User: An isoleucine sits just after a cysteine in a loop of Streptomyces ferredoxin, and a 94-residue minibinder is modelled against the surface around it.

The ferredoxin target: MQIRIDHHTCIGSGQCVLTAPGVFTQDDDGYSELVPGGAATAARQQVQEAALSCPVQAIALGNGPPGD

The starting binder: SNYNRAIVVQRKPGGYNIYYAVRKKKKVSKKKKRRLVKRVVRRVKKIHSGEIEVRVFKRRVIIILYGVSKKDVEKLVKILKKLGKKPAHIIIRQ

Predicted structure:
């Protein structure tokens, strides 16, 4: 599972962190970031729900292995 | 980011969420951020009785209105547009 976050699109709403806190975090400016190693252990459905929760669709999932 | 202010309307089951995001190019004092939040919350509470969440970052403030009724969306967007001097970037999500 590949996870891409478009930092230019992100508004810092925190909806992805609320939905999947083991996968997403926010930096000091509220940009969404990946928790190190979080994608490797995450259920795809949970990550999909987090991506759908994003009000600006800044998160995209691919079908390949984690981009670790 | 190319915006100073963004207003995002997101449709949810049973209503809408509205996100008001303010971004500055440089760090903003805690006092200025608190004043911004108080001004926004005071104005939106005249219409919105539901949950309001505030998120504060170094150069950014996000105010989230949860569970906005359809009839109030346009009114709230108009209020939020007037709260800043520069045009807001507006996004509507179905």
């Amino acid at each position: 599972m590949q996870i891409r976050i478009d930092h230019h699109t992100c508004i810092g709403s925190g909806q992805c962190v609320l939905t999947a806190p083991g996968v997403f975090t926010q930096d000091d400016d509220g940009y969404s970031e990946l928790v190190p190693g979080g994608a490797a252990t995450a259920a795809r459905q949970q990550v999909q729900e987090a991506a759908l929760s994003c009000p600006v669709q800044a998160i995209a999932l691919g079908n390949g292995p984690p981009g670790d | 980011s190319n915006y100073n202010r963004a207003i995002v309307v997101q449709r949810k089951p049973g209503g809408y969420n509205i996100y008001y995001a303010v971004r500055k190019k440089k760090k903003v004092s805690k006092k200025k951020k608190r004043r911004l939040v108080k001004r926004v919350v005071r104005r939106v509470k005249k219409i919105h009785s539901g949950e309001i969440e505030v998120r504060v970052f170094k150069r950014r403030v996000i105010i989230i209105l949860y569970g906005v009724s359809k009839k109030d969306v346009e009114k709230l967007v108009k209020i939020l547009k007037k709260l800043g001097k520069k045009p807001a970037h507006i996004i509507i999500r179905q």

How do the two meet?

Model: Every structure here, and every gain, loss or tie, is a computed estimate, not a measurement. The isoleucine is the target's I11, in a loop running from C10 to G14. The binder's strands cover this loop and the target's P55 and V56, while binder loop residues 57 to 59 lie against the target's acidic D28 and D29.

User: What happens with Y to L at position 19 and R to I at position 55, both in binder strands?

Model: This mutant is predicted to bind far worse. Y19 rests against the target's I11, S13, Q15 and P55, and R55 hydrogen-bonds to its Q26. Leucine lacks the broad ring and isoleucine cannot make that bond, but with no reliable pose, the cause is uncertain. The starting design remains the running best.

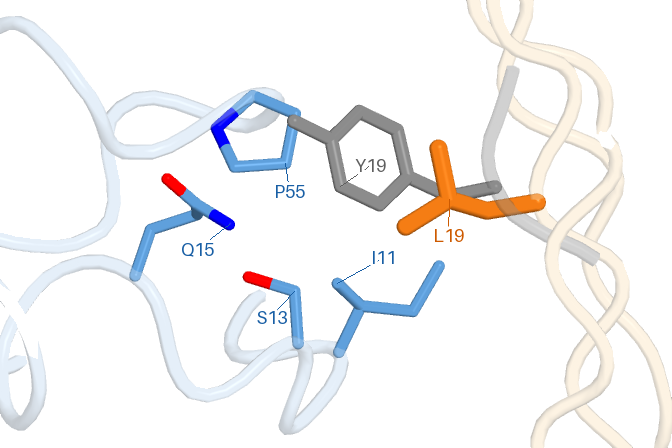
Y to L at position 19, with the old side chain gray, the new one orange, and target residues I11, S13, Q15 and P55 blue. Here and below, any dashes link polar atoms that lie close in one sampled model; the text follows the consensus of the predictions, so the two can differ.

User: And F to A at position 57, with I to M at position 64?

Model: Predicted binding is much worse, so neither is kept. The binder's F57 lies across the target's Q26, D28, D29 and G30, whereas I64 only grazes its S13 and Q15. The mutant has no dependable pose. Losing the ring seems the likelier cause, though the mutations are not separated.

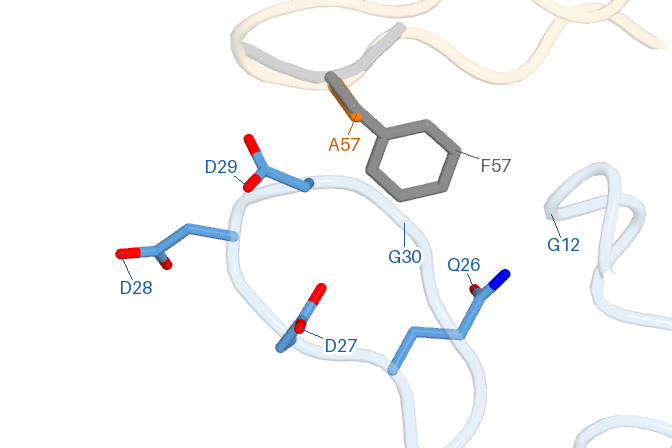
F to A at position 57, beside target residues Q26 to G30.

User: What about R to S at position 55, F to Y at position 57 and I to L at position 62?

Model: The mutant is predicted to bind worse and is dropped. Serine is probably too short to reach the target's Q26, tyrosine adds a hydroxyl near its acidic loop, and leucine reshapes the side chain resting on its G12. Any of these could matter, and the modelled pose is too uncertain to tell.

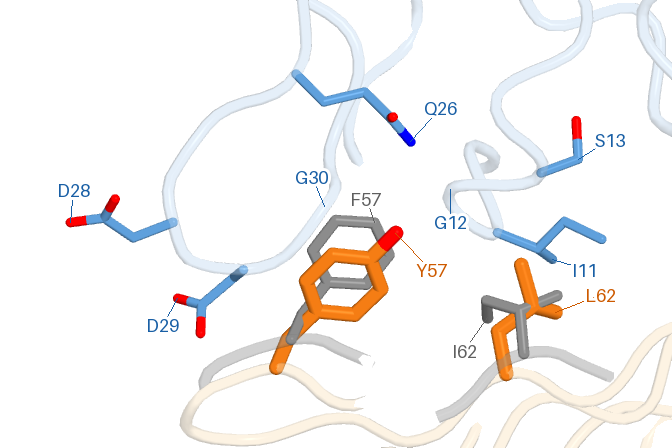
F to Y at position 57 and I to L at position 62, near target residues G12, Q26 and D28 to G30.

User: How does R to Q at position 60 fare with R to T at position 93?

Model: It is predicted to bind worse, leaving the running best unchanged. The binder's R60 hydrogen-bonds to the target's Y31 and the backbone of C10 and I11, and packs against I11 and Y31. R93 merely brushes the target's P55 to Q57. No clear pose emerges, but a shorter, neutral glutamine could plausibly fail to span R60's partners.

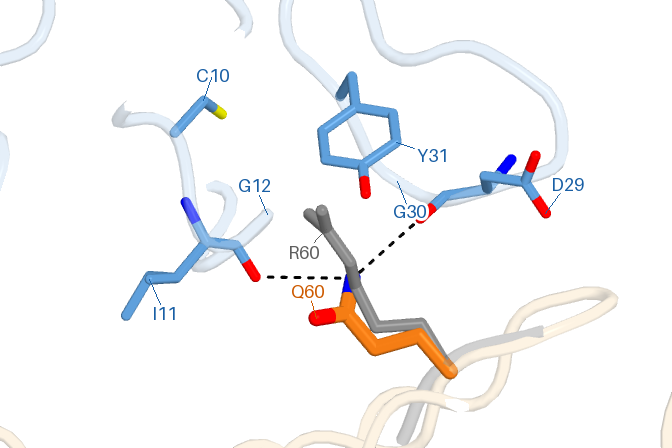
R to Q at position 60, among target residues C10, I11 and Y31.

User: Suppose we take Y to F at position 19 and I to V at position 62?

Model: That mutant is predicted to bind far better and becomes the running best. F19 still lies against the target's S13, Q15 and P55, though no longer I11. V62 keeps the contact with its G12, and the binder's R55 now packs against its G14. Shedding a hydroxyl and a methyl group may let the binder settle closer to this glycine-rich loop, but neither mutation can claim the gain alone.

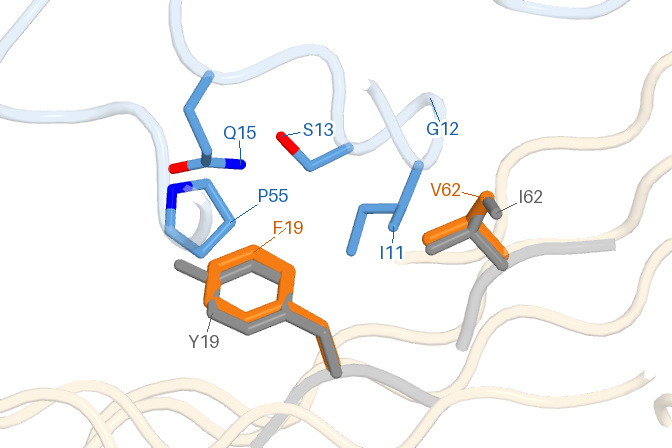
Y to F at position 19 and I to V at position 62, with target residues I11, G12, S13, Q15 and P55.

User: What follows from Q to E at position 10 and R to Q at position 59?

Model: The prediction is for much worse binding, and both are discarded. Binder residue 10 still touches the target's P55 but loses its hydrogen bond to the S53 backbone, perhaps because glutamate has no amide to donate one. Q59 keeps the backbone bond to the target's D29 but loses arginine's salt bridge and packing there. The binder's R60 gains a bond to the D29 backbone, apparently too little compensation.

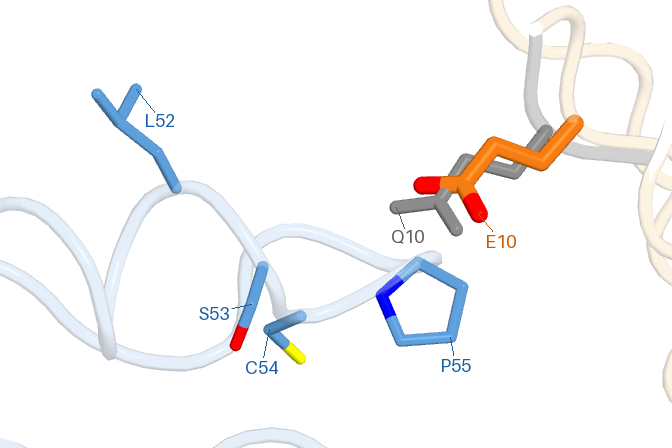
Q to E at position 10, next to target residues L52 to P55.

User: And K to R at position 24, in a binder loop?

Model: Predicted binding is about the same. Neither side chain makes lasting contact with the target, and both are positive. The running best keeps K24.

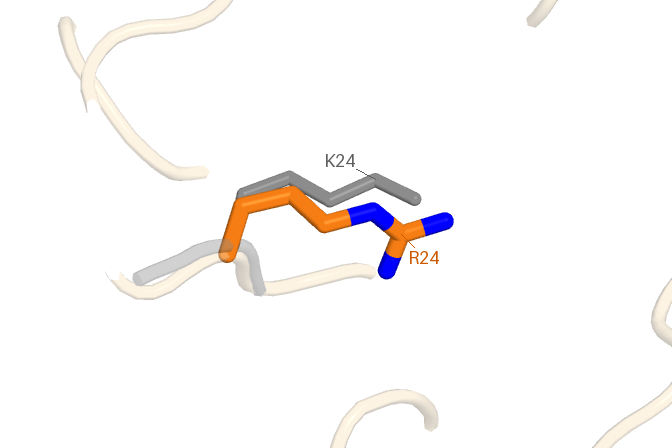
K to R at position 24, with no target residue close enough to be drawn.

User: What of R to D at position 55, F to K at position 57 and R to Q at position 60?

Model: Together they are predicted to bind far worse and are not kept. In the running best, R55 reaches the target's S13, G14 and Q26, F57 covers the stretch around its D28, and R60 links its I11 and Y31. The mutant lacks a trustworthy pose. Removing the ring and both arginines probably disrupts too much, even with a lysine added near the aspartates.

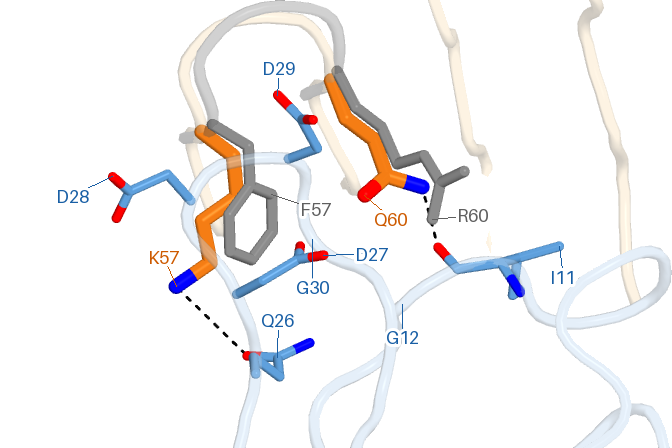
F to K at position 57 and R to Q at position 60, with target residues I11, G12 and Q26 to G30.

User: What does A to S at position 21 do, in the binder's second strand?

Model: It is predicted to bind better, and S21 joins the running best. Alanine only skims the target's I11, whereas serine packs against it and hydrogen-bonds to its backbone. A small hydroxyl seems well suited to that polar edge. Elsewhere, the binder's S1 gains a backbone bond with the target's C10 and R60 engages its D29, while the binder's Y3 leaves I11.

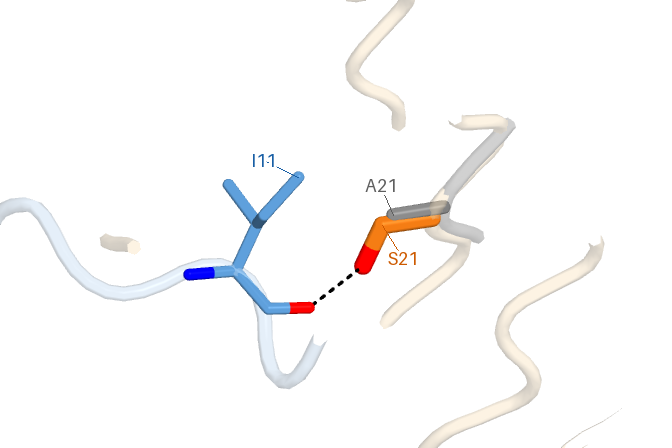
A to S at position 21, beside target residue I11.

User: How about A to V at position 6, K to R at position 24 and R to N at position 93?

Model: This mutant is predicted to bind better, so all three enter the running best. V6 packs against the target's I11, which alanine hardly reaches. R24 still has no steady partner. R93, by now bonded to the target's C54 backbone and lying against P55 and Q57, gives way to an asparagine bonded to the P55 backbone. A salt bridge from the binder's K58 to the target's D28 is lost. Fuller hydrophobic cover of I11 may explain the gain, but valine is not tested alone.

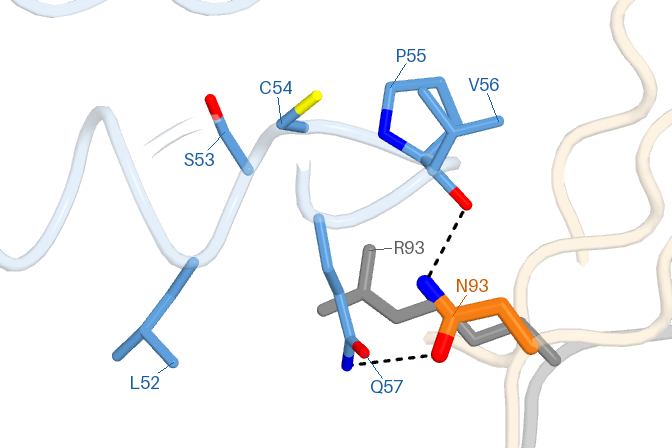
R to N at position 93, near target residues C54 to Q57.

User: And R to I at position 60 by itself?

Model: Binding is predicted to be far worse, so R60 stays. Isoleucine packs against the target's D29 and Y31, but loses contact with I11 and the hydrogen bonds to Y31 and the I11 and D29 backbones. The binder's S1 and R59 also lose backbone bonds, to C10 and D29 respectively, although K58 regains its salt bridge. Packing alone apparently cannot replace arginine's reach and hydrogen bonding.

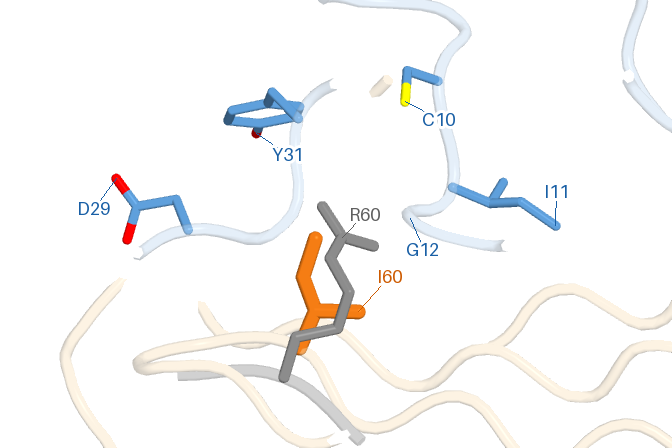
R to I at position 60, among target residues I11, D29 and Y31.

User: What about S to W at position 1 with F to M at position 19?

Model: The mutant is predicted to bind much worse and is set aside. S1 pairs backbone to backbone with the target's H8 and C10, and F19 lies on its S13, Q15 and P55. Tryptophan might crowd the first site, or flexible methionine might fit the second poorly. Without a credible pose, both remain guesses.

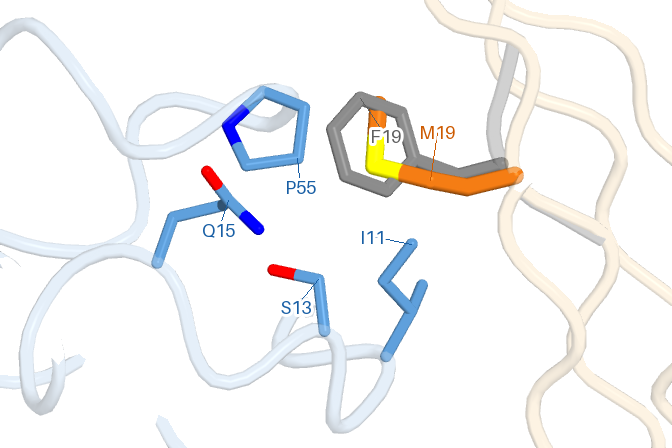
F to M at position 19, with target residues I11, S13, Q15 and P55.

User: What comes of V to A at position 8, in the binder's first strand?

Model: The mutant is predicted to bind about as well, and the running best retains V8. Valine packs against the target's P55 and V56, while alanine only brushes them and I11. However, the binder's I91 now meets V56, and N93 gains contacts with the target's Q57 and C54 backbone, which may offset the loss.

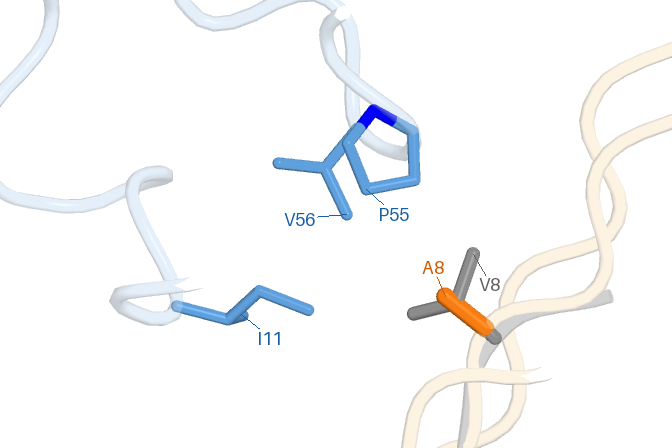
V to A at position 8, near target residues I11, P55 and V56.

User: And F to E at position 57?

Model: This single mutation is predicted to bind far worse and is not kept. It removes the ring covering the target's Q26 and D28 to G30 and puts a negative charge near those aspartates. No convincing pose results, so lost packing and repulsion are both inferences.

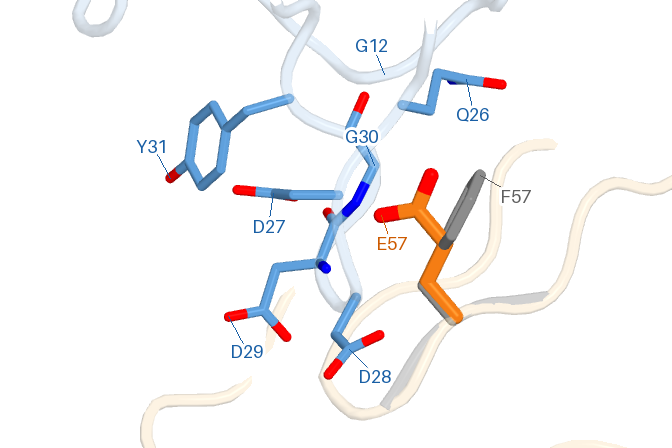
F to E at position 57, laid onto the earlier design's pose, with target residues Q26 to Y31.

User: How do F to L at position 19, K to H at position 58 and N to W at position 93 fare?

Model: They are predicted to bind far worse, and the running best stands. Leucine removes the ring against the target's S13, Q15 and P55, histidine replaces a lysine lying on its D28, and bulky tryptophan replaces the asparagine bonded to its P55 backbone. The pose is unresolved, so the loss cannot be apportioned.

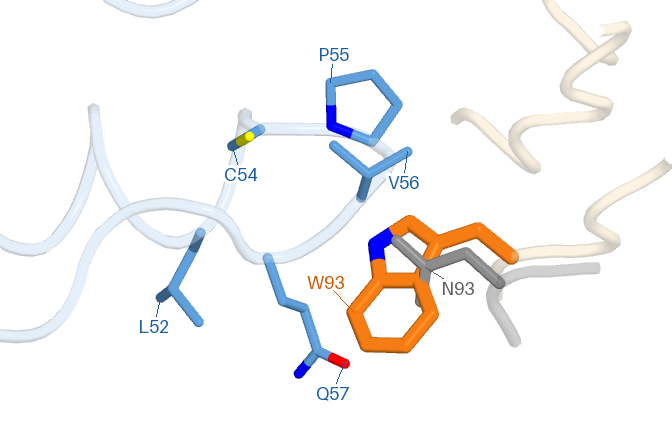
N to W at position 93, beside target residues C54 to Q57.

User: What about F to E at position 19, R to E at position 60 and N to D at position 93?

Model: Far worse binding is predicted, and none is carried forward. The mutations take away the ring on the target's P55, the arginine joining its I11, D29 and Y31, and the amide at its P55 backbone. No reliable pose forms, but adding negative charge against an acidic target is probably unfavorable too.

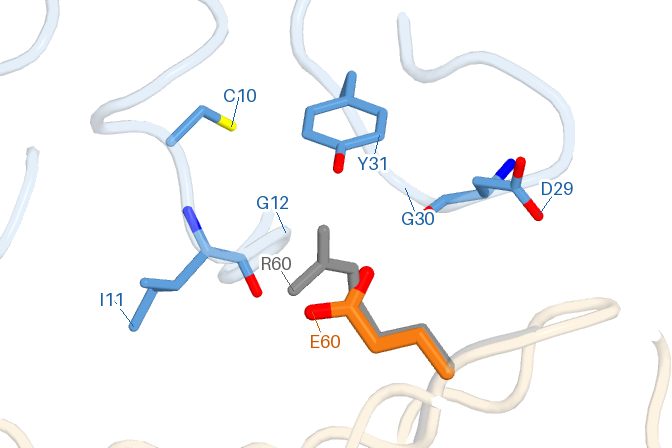
R to E at position 60, laid onto the earlier design's pose, with target residues I11, D29 and Y31.

User: Which design comes out best overall?

Model: The one carrying V6, F19, S21, R24, V62 and N93. It is predicted to bind far better than the start, with a confidently modelled interface.

Its sequence: SNYNRVIVVQRKPGGYNIFYSVRRKKKVSKKKKRRLVKRVVRRVKKIHSGEIEVRVFKRRVVIILYGVSKKDVEKLVKILKKLGKKPAHIIINQ

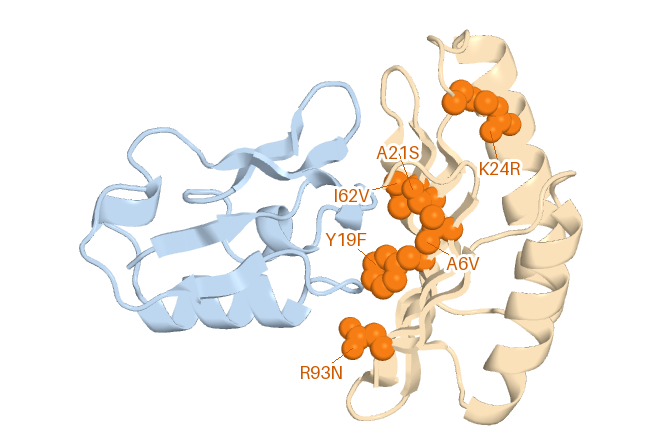
The final complex, with the target pale blue, the binder pale orange, and side chains that differ from the start as orange spheres.

User: So what does this target want from a binder?

Model: The predictions favor arginine at binder position 60, linking the target's I11, D29 and Y31, and phenylalanine at 57, across its Q26 and D28 to G30. They also favor a small hydrogen-bonding serine at 21, against the I11 backbone. Single mutations support each of these choices.

With evidence only from combined mutations, they favor phenylalanine at 19 against the target's S13, Q15 and P55, and compact valines at 6 and 62 against its I11 and G12. The same caution applies to keeping the binder's Q10 at the target's S53, R55 at its S13, G14 and Q26, and R59 at its D29. Position 8 tolerates alanine, and 24 takes lysine or arginine.

The predictions argue against replacing R60, losing the rings at 19 or 57, and adding acidic side chains to the interface, especially near the target's D28 and D29.